Student: A tryptophan sits right beside a phenylalanine on our target, a DUF3783 domain-containing protein from Anaerocolumna. What suits a surface like that?

The target sequence is: MKETIVLFNIPVREKRLKIGKALLPLGIAVKAADKKDYLQSIDYLAGYKDMSGIKDIYDGSELEGEMIVMAGLSGAKMETVLTALKKAGVQKTCLKAVLTDTNRFWTAPELYEELIKEYNKMNEQP

The starting minibinder is: QKAEETFKQIRKLARKLQRKKGIKKSELLKMMRSASRAAEKQKDKKAAEKIYQKLLKKFQKLLKQ

The two are predicted to dock like this:
């Protein structure tokens, strides 16, 4: 599984470049997803072409916040990446997920919705 | 871990179904997404495995038709 970071709804080019520069020394591919492609599975957007892409264009709403998906990273390297993202200005409000064997076929809106539910639970629990 | 292994088998069958039976990727993904979301909500590993075993058997049937 190739080490990849996929950026969702990070529209400011300078911020995307800063993230890319921070991750370059780690040898990690950085991809910026386009909203028009949100019908694709997350793994397809990360570069896994096990099946052909979907031809249709997503015409729904953009995500309500930023999201980053981390694919193919070891636990130790994941910690290094998280530190680098923080130094590059990625905030806690940016939702972050690991690509797993079971969520890899979800769409970005589906994954974001699940992550925001988890985030809200953690911040509302005593 | 057994549920993840079963889902890997489902993925391999999905590729075969697309190649050999011409089933649209969007249809296969819809079924796999539905199963994986349902399985992720289960706290019991056996319940999650049963969901994936059902989908696995369905894909095996489609491949044999």
């Amino acid at each position: 599984m190739k080490e990849t970071i996929v950026l969702f709804n990070i529209p400011v080019r300078e911020k995307r470049l800063k993230i890319g520069k921070a991750l370059l020394p780690l040898g990690i591919a950085v991809k910026a997803a386009d909203k028009k492609d949100y019908l694709q599975s997350i793994d397809y957007l990360a570069g896994y072409k096990d099946m052909s892409g979907i031809k249709d264009i997503y015409d729904g709403s953009e995500l309500e916040g930023e999201m980053i998906v981390m694919a193919g990273l070891s636990g130790a390297k994941m910690e290094t990446v998280l530190t680098a993202l923080k130094k590059a200005g990625v905030q806690k409000t940016c939702l972050k997920a690991v690509l797993t064997d079971t969520n890899r076929f979800w769409t970005a809106p589906e994954l974001y919705e699940e992550l925001i539910k988890e985030y809200n639970k953690m911040n509302e629990q005593p | 871990q057994k549920a993840e292994e079963t889902f890997k088998q489902i993925r391999k069958l999905a590729r075969k179904l697309q190649r050999k039976k011409g089933i649209k990727k969007s249809e296969l993904l819809k079924m796999m997404r539905s199963a994986s979301r349902a399985a992720e909500k289960q706290k019991d590993k056996k319940a999650a495995e049963k969901i994936y075993q059902k989908l696995l058997k369905k894909f095996q049937k489609l491949l044999k038709q």

Tutor: We can compare each binder mutant with the baseline, the best design so far. All structures and effects here are computed, with no lab measurement behind them.

Student: How would you describe the impact on binding of leucine 29 to valine with arginine 33 to glutamate?

Tutor: Negative, the prediction says. Both lie in the binder's second helix, but neither the start nor this mutant is placed reliably on the target, so contacts cannot explain it.

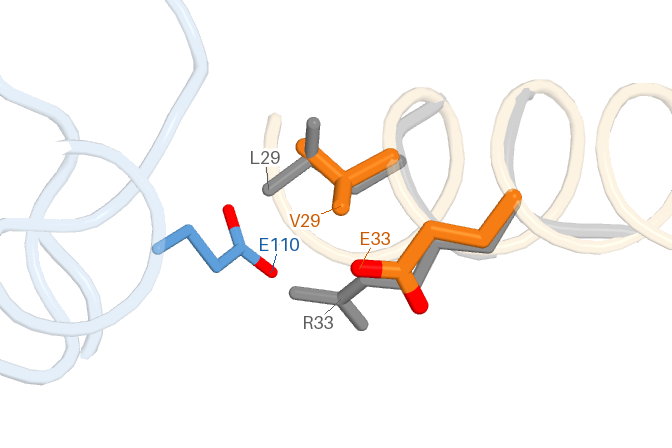
Arginine 33 to glutamate and leucine 29 to valine near the target's Glu110, with the old binder laid onto the new pose, old side chains gray, new ones orange and target residues blue. Each close-up shows one of several predicted models, with close polar atoms joined by dashes; some don't hold up in repeat predictions, and the text doesn't count them.

Student: In which direction does phenylalanine 7 to asparagine, with arginine 11 to glutamine, push binding?

Tutor: Downward, as modelled. The first helix loses an aromatic ring and a positive charge, but the pose stays uncertain, and so does the cause.

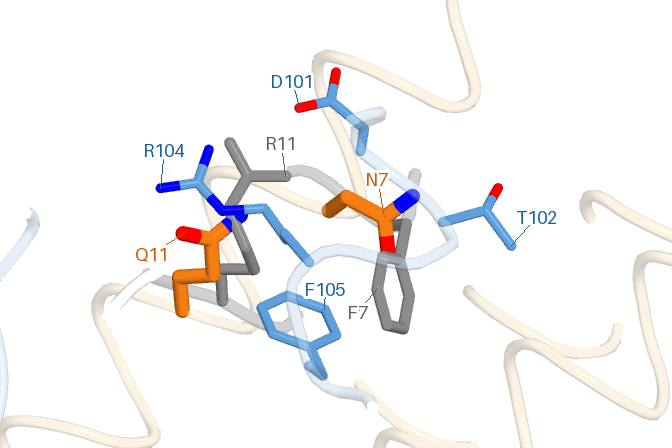
Phenylalanine 7 to asparagine and arginine 11 to glutamine, with the target's Asp101, Arg104 and Phe105.

Student: Should serine 36 to histidine with arginine 37 to tyrosine be considered a gain-of-binding mutant?

Tutor: No, it is predicted to lose binding. Two rings enter the second helix, again without a trustworthy pose to interpret.

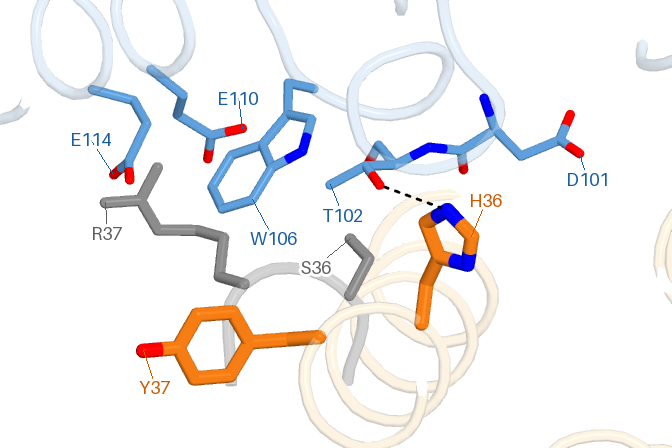
Serine 36 to histidine and arginine 37 to tyrosine, with the target's Thr102, Trp106 and Glu110.

Student: What is the impact of methionine 32 to tyrosine with lysine 43 to proline?

Tutor: Negligible, by the prediction. A pose does emerge, with Tyr32 against the target's Phe105 and hydrogen bonded to its Asp101 backbone, while Pro43, in a binder loop, makes no lasting contact. The start remains the baseline.

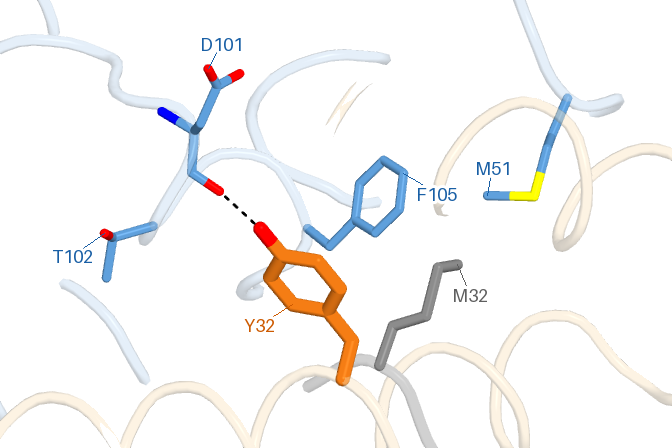
Methionine 32 to tyrosine, with the target's Met51, Asp101 and Phe105.

Student: Which way does lysine 8 to isoleucine with methionine 32 to tryptophan push binding?

Tutor: Downward, in the calculation. No dependable pose forms, so I cannot separate the lost charge in the first helix from the added bulk in the second.

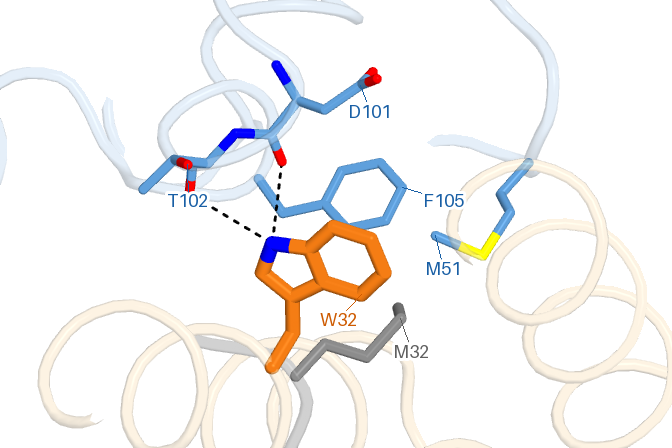
Methionine 32 to tryptophan, with the target's Met51, Asp101 and Phe105.

Student: Is alanine 3 to valine with phenylalanine 7 to valine a gain-of-binding mutant?

Tutor: Yes, it is predicted to gain binding, and it becomes the baseline. The binder now settles into place, with Val7 against the target's Asp101 and Phe105, and Val3 just grazing Asp101. A compact side chain at 7 may let the first helix seat better, though neither mutation is tested alone.

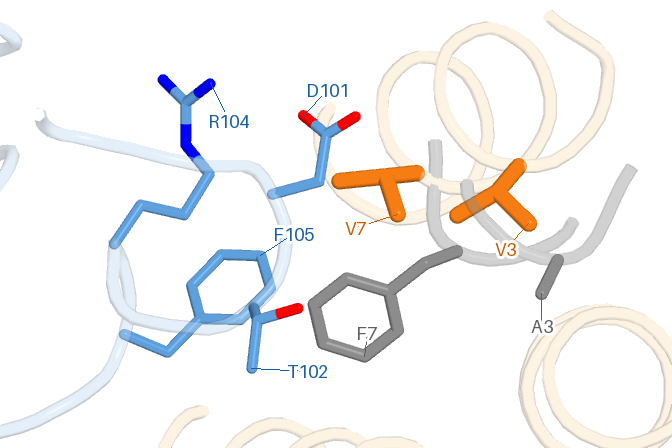
Phenylalanine 7 to valine and alanine 3 to valine, with the target's Asp101 and Phe105.

Student: How would you describe leucine 28 to lysine with tyrosine 52 to serine?

Tutor: Strongly negative, as modelled. Leu28 only brushes the target's Met51, and Tyr52, in the third helix, its Asp101 and Thr102, yet the mutant has no reliable pose. These side chains may help hold the binder's own helices together.

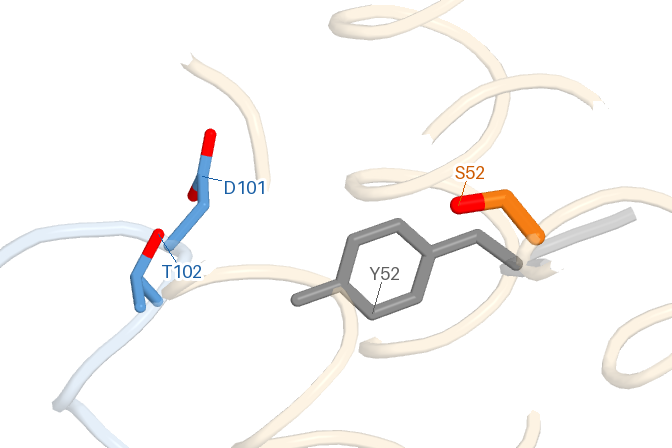
Tyrosine 52 to serine, laid onto the earlier design's pose, with the target's Asp101 and Thr102.

Student: Where does serine 36 to glycine send binding?

Tutor: Downward, the prediction says. Ser36 rests on the target's Thr102 and hydrogen bonds to that residue's backbone and to Trp106. With glycine the pose becomes uncertain, plausibly because the hydroxyl is gone and the helix is more flexible.

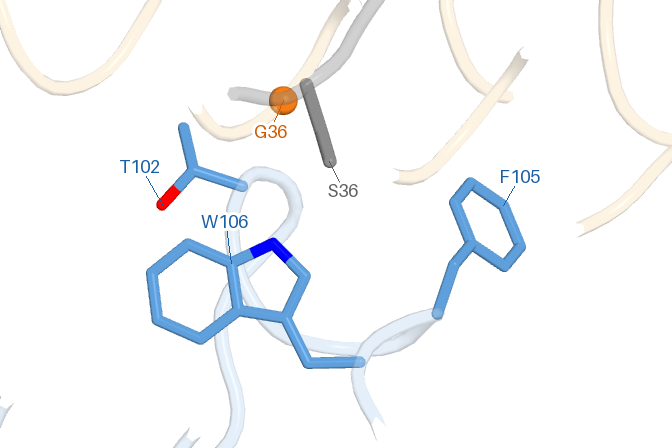
Serine 36 to glycine, with the target's Thr102, Phe105 and Trp106.

Student: Does lysine 25 to histidine with arginine 37 to glutamine count as a gain?

Tutor: No, predicted binding is neutral, and the baseline stands. His25 stays on the target's Met51 and Ser52, trading Gly53 for Ile54, but loses lysine's hydrogen bond to the Ser52 backbone. Gln37 still touches the target's Trp106 and adds a hydrogen bond to Glu110, while the binder's Arg33 loses its bond to the Phe105 backbone. Gains and losses may cancel.

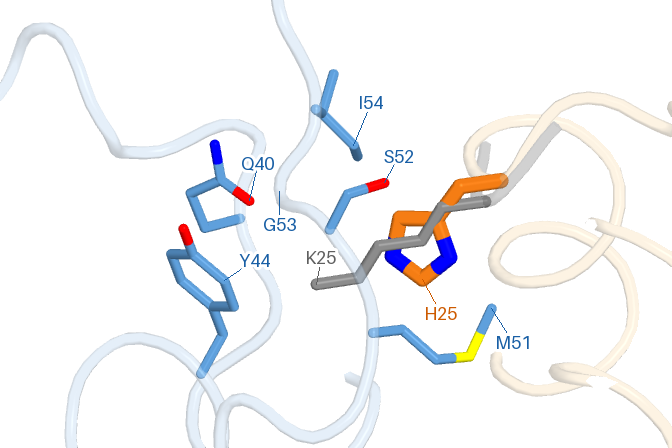
Lysine 25 to histidine, with the target's Met51, Ser52, Gly53 and Ile54.

Student: What impact does lysine 25 to threonine with alanine 48 to lysine have?

Tutor: Strongly positive, by the prediction, so both join the baseline. Thr25 lies against the target's Met51 and Ile54, keeps the hydrogen bond to the Ser52 backbone and adds one to its side chain. The binder's Leu28 and Met32 close onto Met51, and Arg11 onto the target's Asp50, although Arg15 loses its salt bridge there and Arg33 and Arg37 leave Trp106.

A short side chain bearing both a hydroxyl and a methyl seems suited to this partly polar, partly greasy loop. Position 48 has no steady contact before or after, but an indirect contribution remains possible.

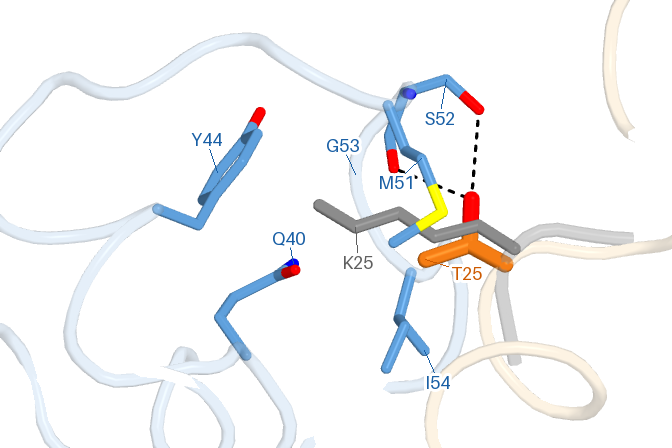
Lysine 25 to threonine, with the target's Met51, Ser52 and Ile54.

Student: In which direction does glutamine 18 to asparagine with leucine 28 to histidine push binding?

Tutor: Sharply downward, as computed, with no credible pose left. In the baseline both touch the target's Met51, and Gln18 hydrogen bonds to the backbone and side chain of Ser52. Asparagine may fall short, histidine may be too polar, or both.

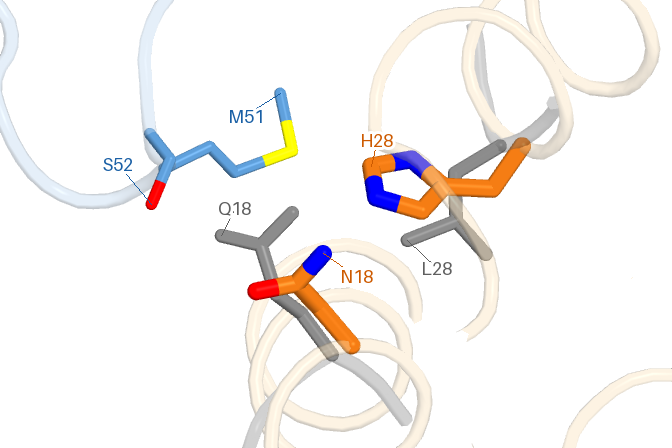
Glutamine 18 to asparagine and leucine 28 to histidine, with the target's Met51 and Ser52.

Student: Should valine 7 to histidine be considered a gain?

Tutor: No, it is expected to lose binding. His7 keeps valine's target partners, Asp101 and Phe105, reaches Arg104 and hydrogen bonds to the Asp101 backbone. The binder's Arg11 gains a salt bridge to Asp101 but leaves Asp50, Glu4 leaves Asp101, and Thr25 loses a hydrogen bond to Ser52. The larger ring may shift the binder, buying local contacts at a cost elsewhere.

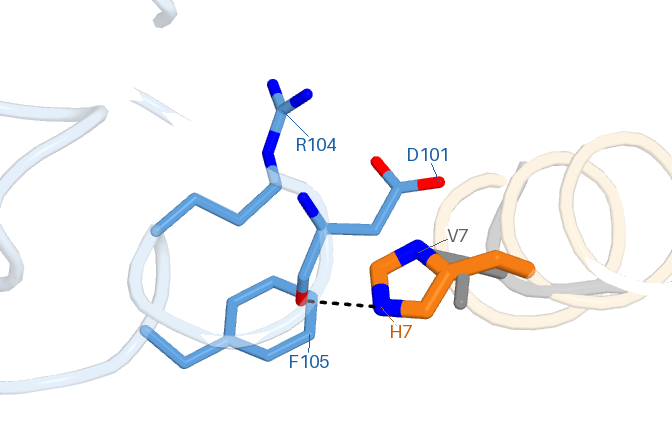
Valine 7 to histidine, with the target's Asp101, Arg104 and Phe105.

Student: How would you describe arginine 33 to leucine?

Tutor: Very negative, in the prediction. Arg33 lies along the target's Phe105 and hydrogen bonds to the backbones of Leu39 and Phe105. Leucine touches Trp106 and Glu110 instead, and has no side-chain donors to tie those backbones together, which probably explains the loss. The binder's Arg11 also trades contact with the target's Arg104 for a salt bridge to Asp43.

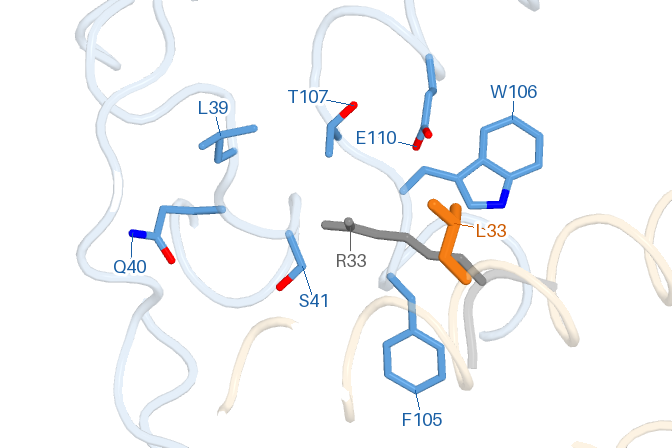
Arginine 33 to leucine, with the target's Leu39, Phe105, Trp106 and Glu110.

Student: Which way does methionine 32 to phenylalanine move binding?

Tutor: Steeply downward, as modelled. Met32 spans the target's Met51 and Phe105, whereas phenylalanine keeps only Phe105. The binder's Ala14, Arg11 and Glu4 lose their contacts with Met51, Asp50 and Asp101 respectively, though Arg33 gains a salt bridge to the target's Glu110. A flexible chain seems to fit this pose better than a ring. The earlier tyrosine mutant is neutral, but its baseline has no settled pose to disturb.

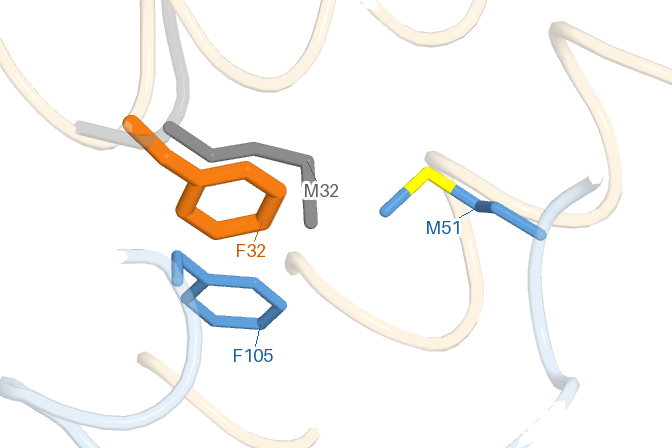
Methionine 32 to phenylalanine, with the target's Met51 and Phe105.

Student: Is glutamate 40 to histidine a gain-of-binding mutation?

Tutor: Yes, it gains predicted binding and enters the baseline. Glu40, in the second helix, touches the target's Thr102 and Trp106 but sits close to the like charge of Glu114. Histidine keeps those contacts, meets Glu114 and hydrogen bonds to it, apparently turning repulsion into attraction.

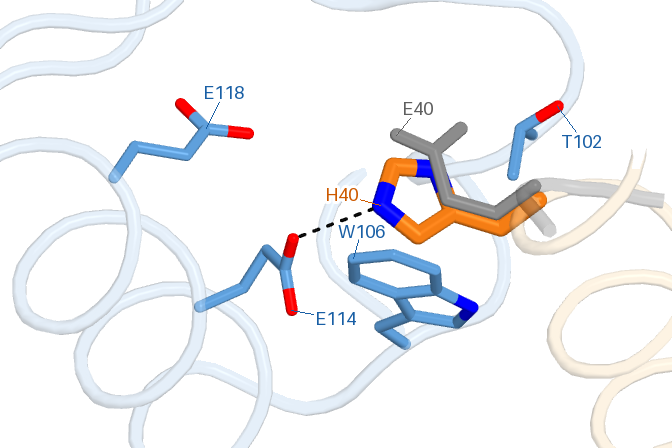
Glutamate 40 to histidine, with the target's Thr102, Trp106 and Glu114.

Student: What is the impact of glutamine 18 to valine with lysine 45 to glutamate?

Tutor: Negative, by the calculation. Val18 still touches the target's Met51 but cannot make glutamine's hydrogen bonds to Ser52, and new contacts from the binder's Ser26 to Ile54 and Arg37 to Trp106 evidently do not compensate. Position 45 has no lasting target contact either way, so I suspect the lost bonds without excluding the charge reversal.

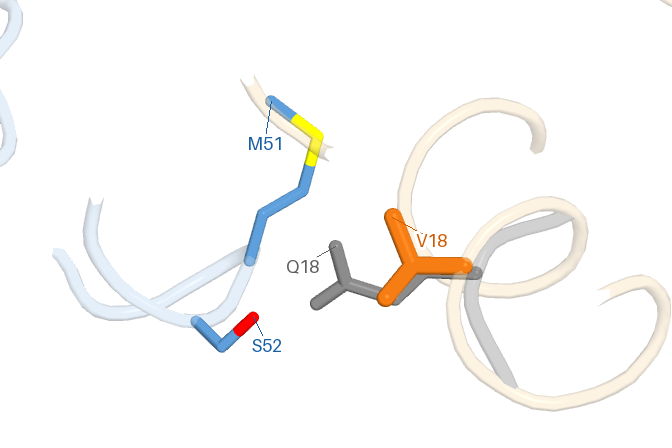
Glutamine 18 to valine, with the target's Met51 and Ser52.

Student: In which direction does isoleucine 51 to valine push binding?

Tutor: Nowhere; predicted binding stays put, as does the baseline. This third-helix position on the binder makes no steady target contact with either side chain, so trimming one carbon presumably matters little.

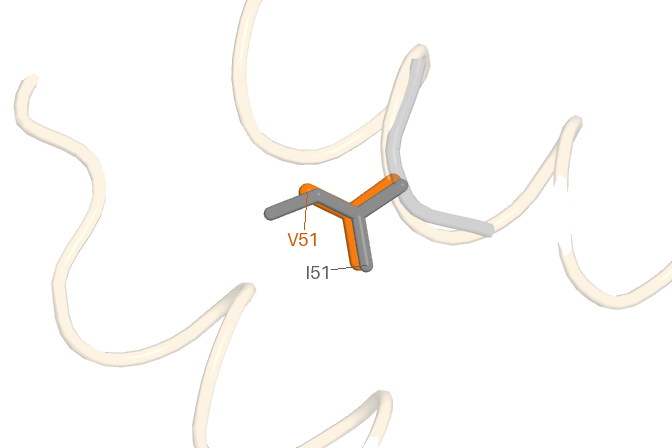
Isoleucine 51 to valine, with no target residue close enough to draw.

Student: Should glutamine 18 to phenylalanine with arginine 33 to tyrosine be considered a gain?

Tutor: No, it loses heavily in the prediction, and the pose is no longer reliable. Rings replace the side chains that hydrogen bond to the target's Ser52, Leu39 and Phe105. That fits the other losses at these positions, but the blame cannot be divided.

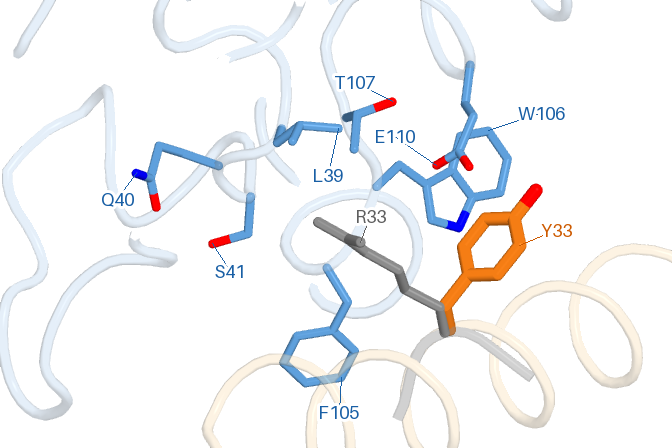
Arginine 33 to tyrosine, with the target's Leu39, Phe105 and Trp106.

Student: How would you describe leucine 28 to isoleucine with serine 36 to leucine?

Tutor: Strongly negative, as computed, and without a dependable pose. In the baseline, Leu28 meets the target's Met51, while Ser36 nestles against Thr102 and hydrogen bonds to Trp106. Leucine at 36 lacks the hydroxyl and may crowd that spot, though the altered branching at 28 could also contribute.

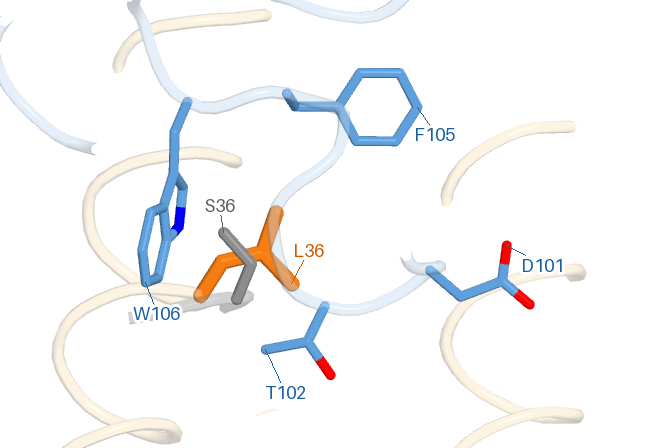
Serine 36 to leucine, with the target's Thr102, Phe105 and Trp106.

Student: Which design comes out best overall?

Tutor: The one carrying Val3, Val7, Thr25, His40 and Lys48. Its modelled interface is confident, and it is predicted to bind far better than the start.

Its sequence is: QKVEETVKQIRKLARKLQRKKGIKTSELLKMMRSASRAAHKQKDKKAKEKIYQKLLKKFQKLLKQ

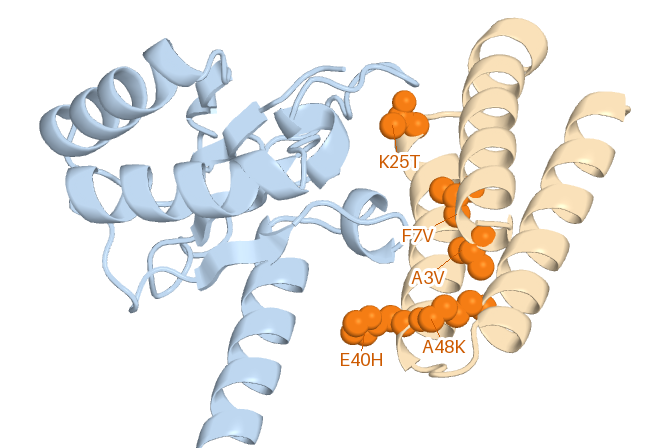
The whole final complex, target pale blue and binder pale orange, with side chains that differ from the start as orange spheres.

Student: So what does this target want from a binder?

Tutor: The predictions favor nonpolar side chains over the target's Met51 and Phe105: compact Val7, flexible Met32, and Ala14, Leu28 and Leu29. Around them they favor polar groups with the proper reach: Gln18 and Thr25 for the target's Ser52, Arg33 for its Leu39 and Phe105 backbones, small Ser36 for Trp106, and His40 for Glu114. The binder's Arg11 and Arg37 add modelled salt bridges to Asp50 and Glu110, though neither is tested alone.

They disfavor rings at binder positions 7 and 32, an acid facing the target's Glu114, and losing the hydrogen bonding side chains at 33, 36 and probably 18. Leu28 looks worth keeping too, although it only ever changes alongside another mutation.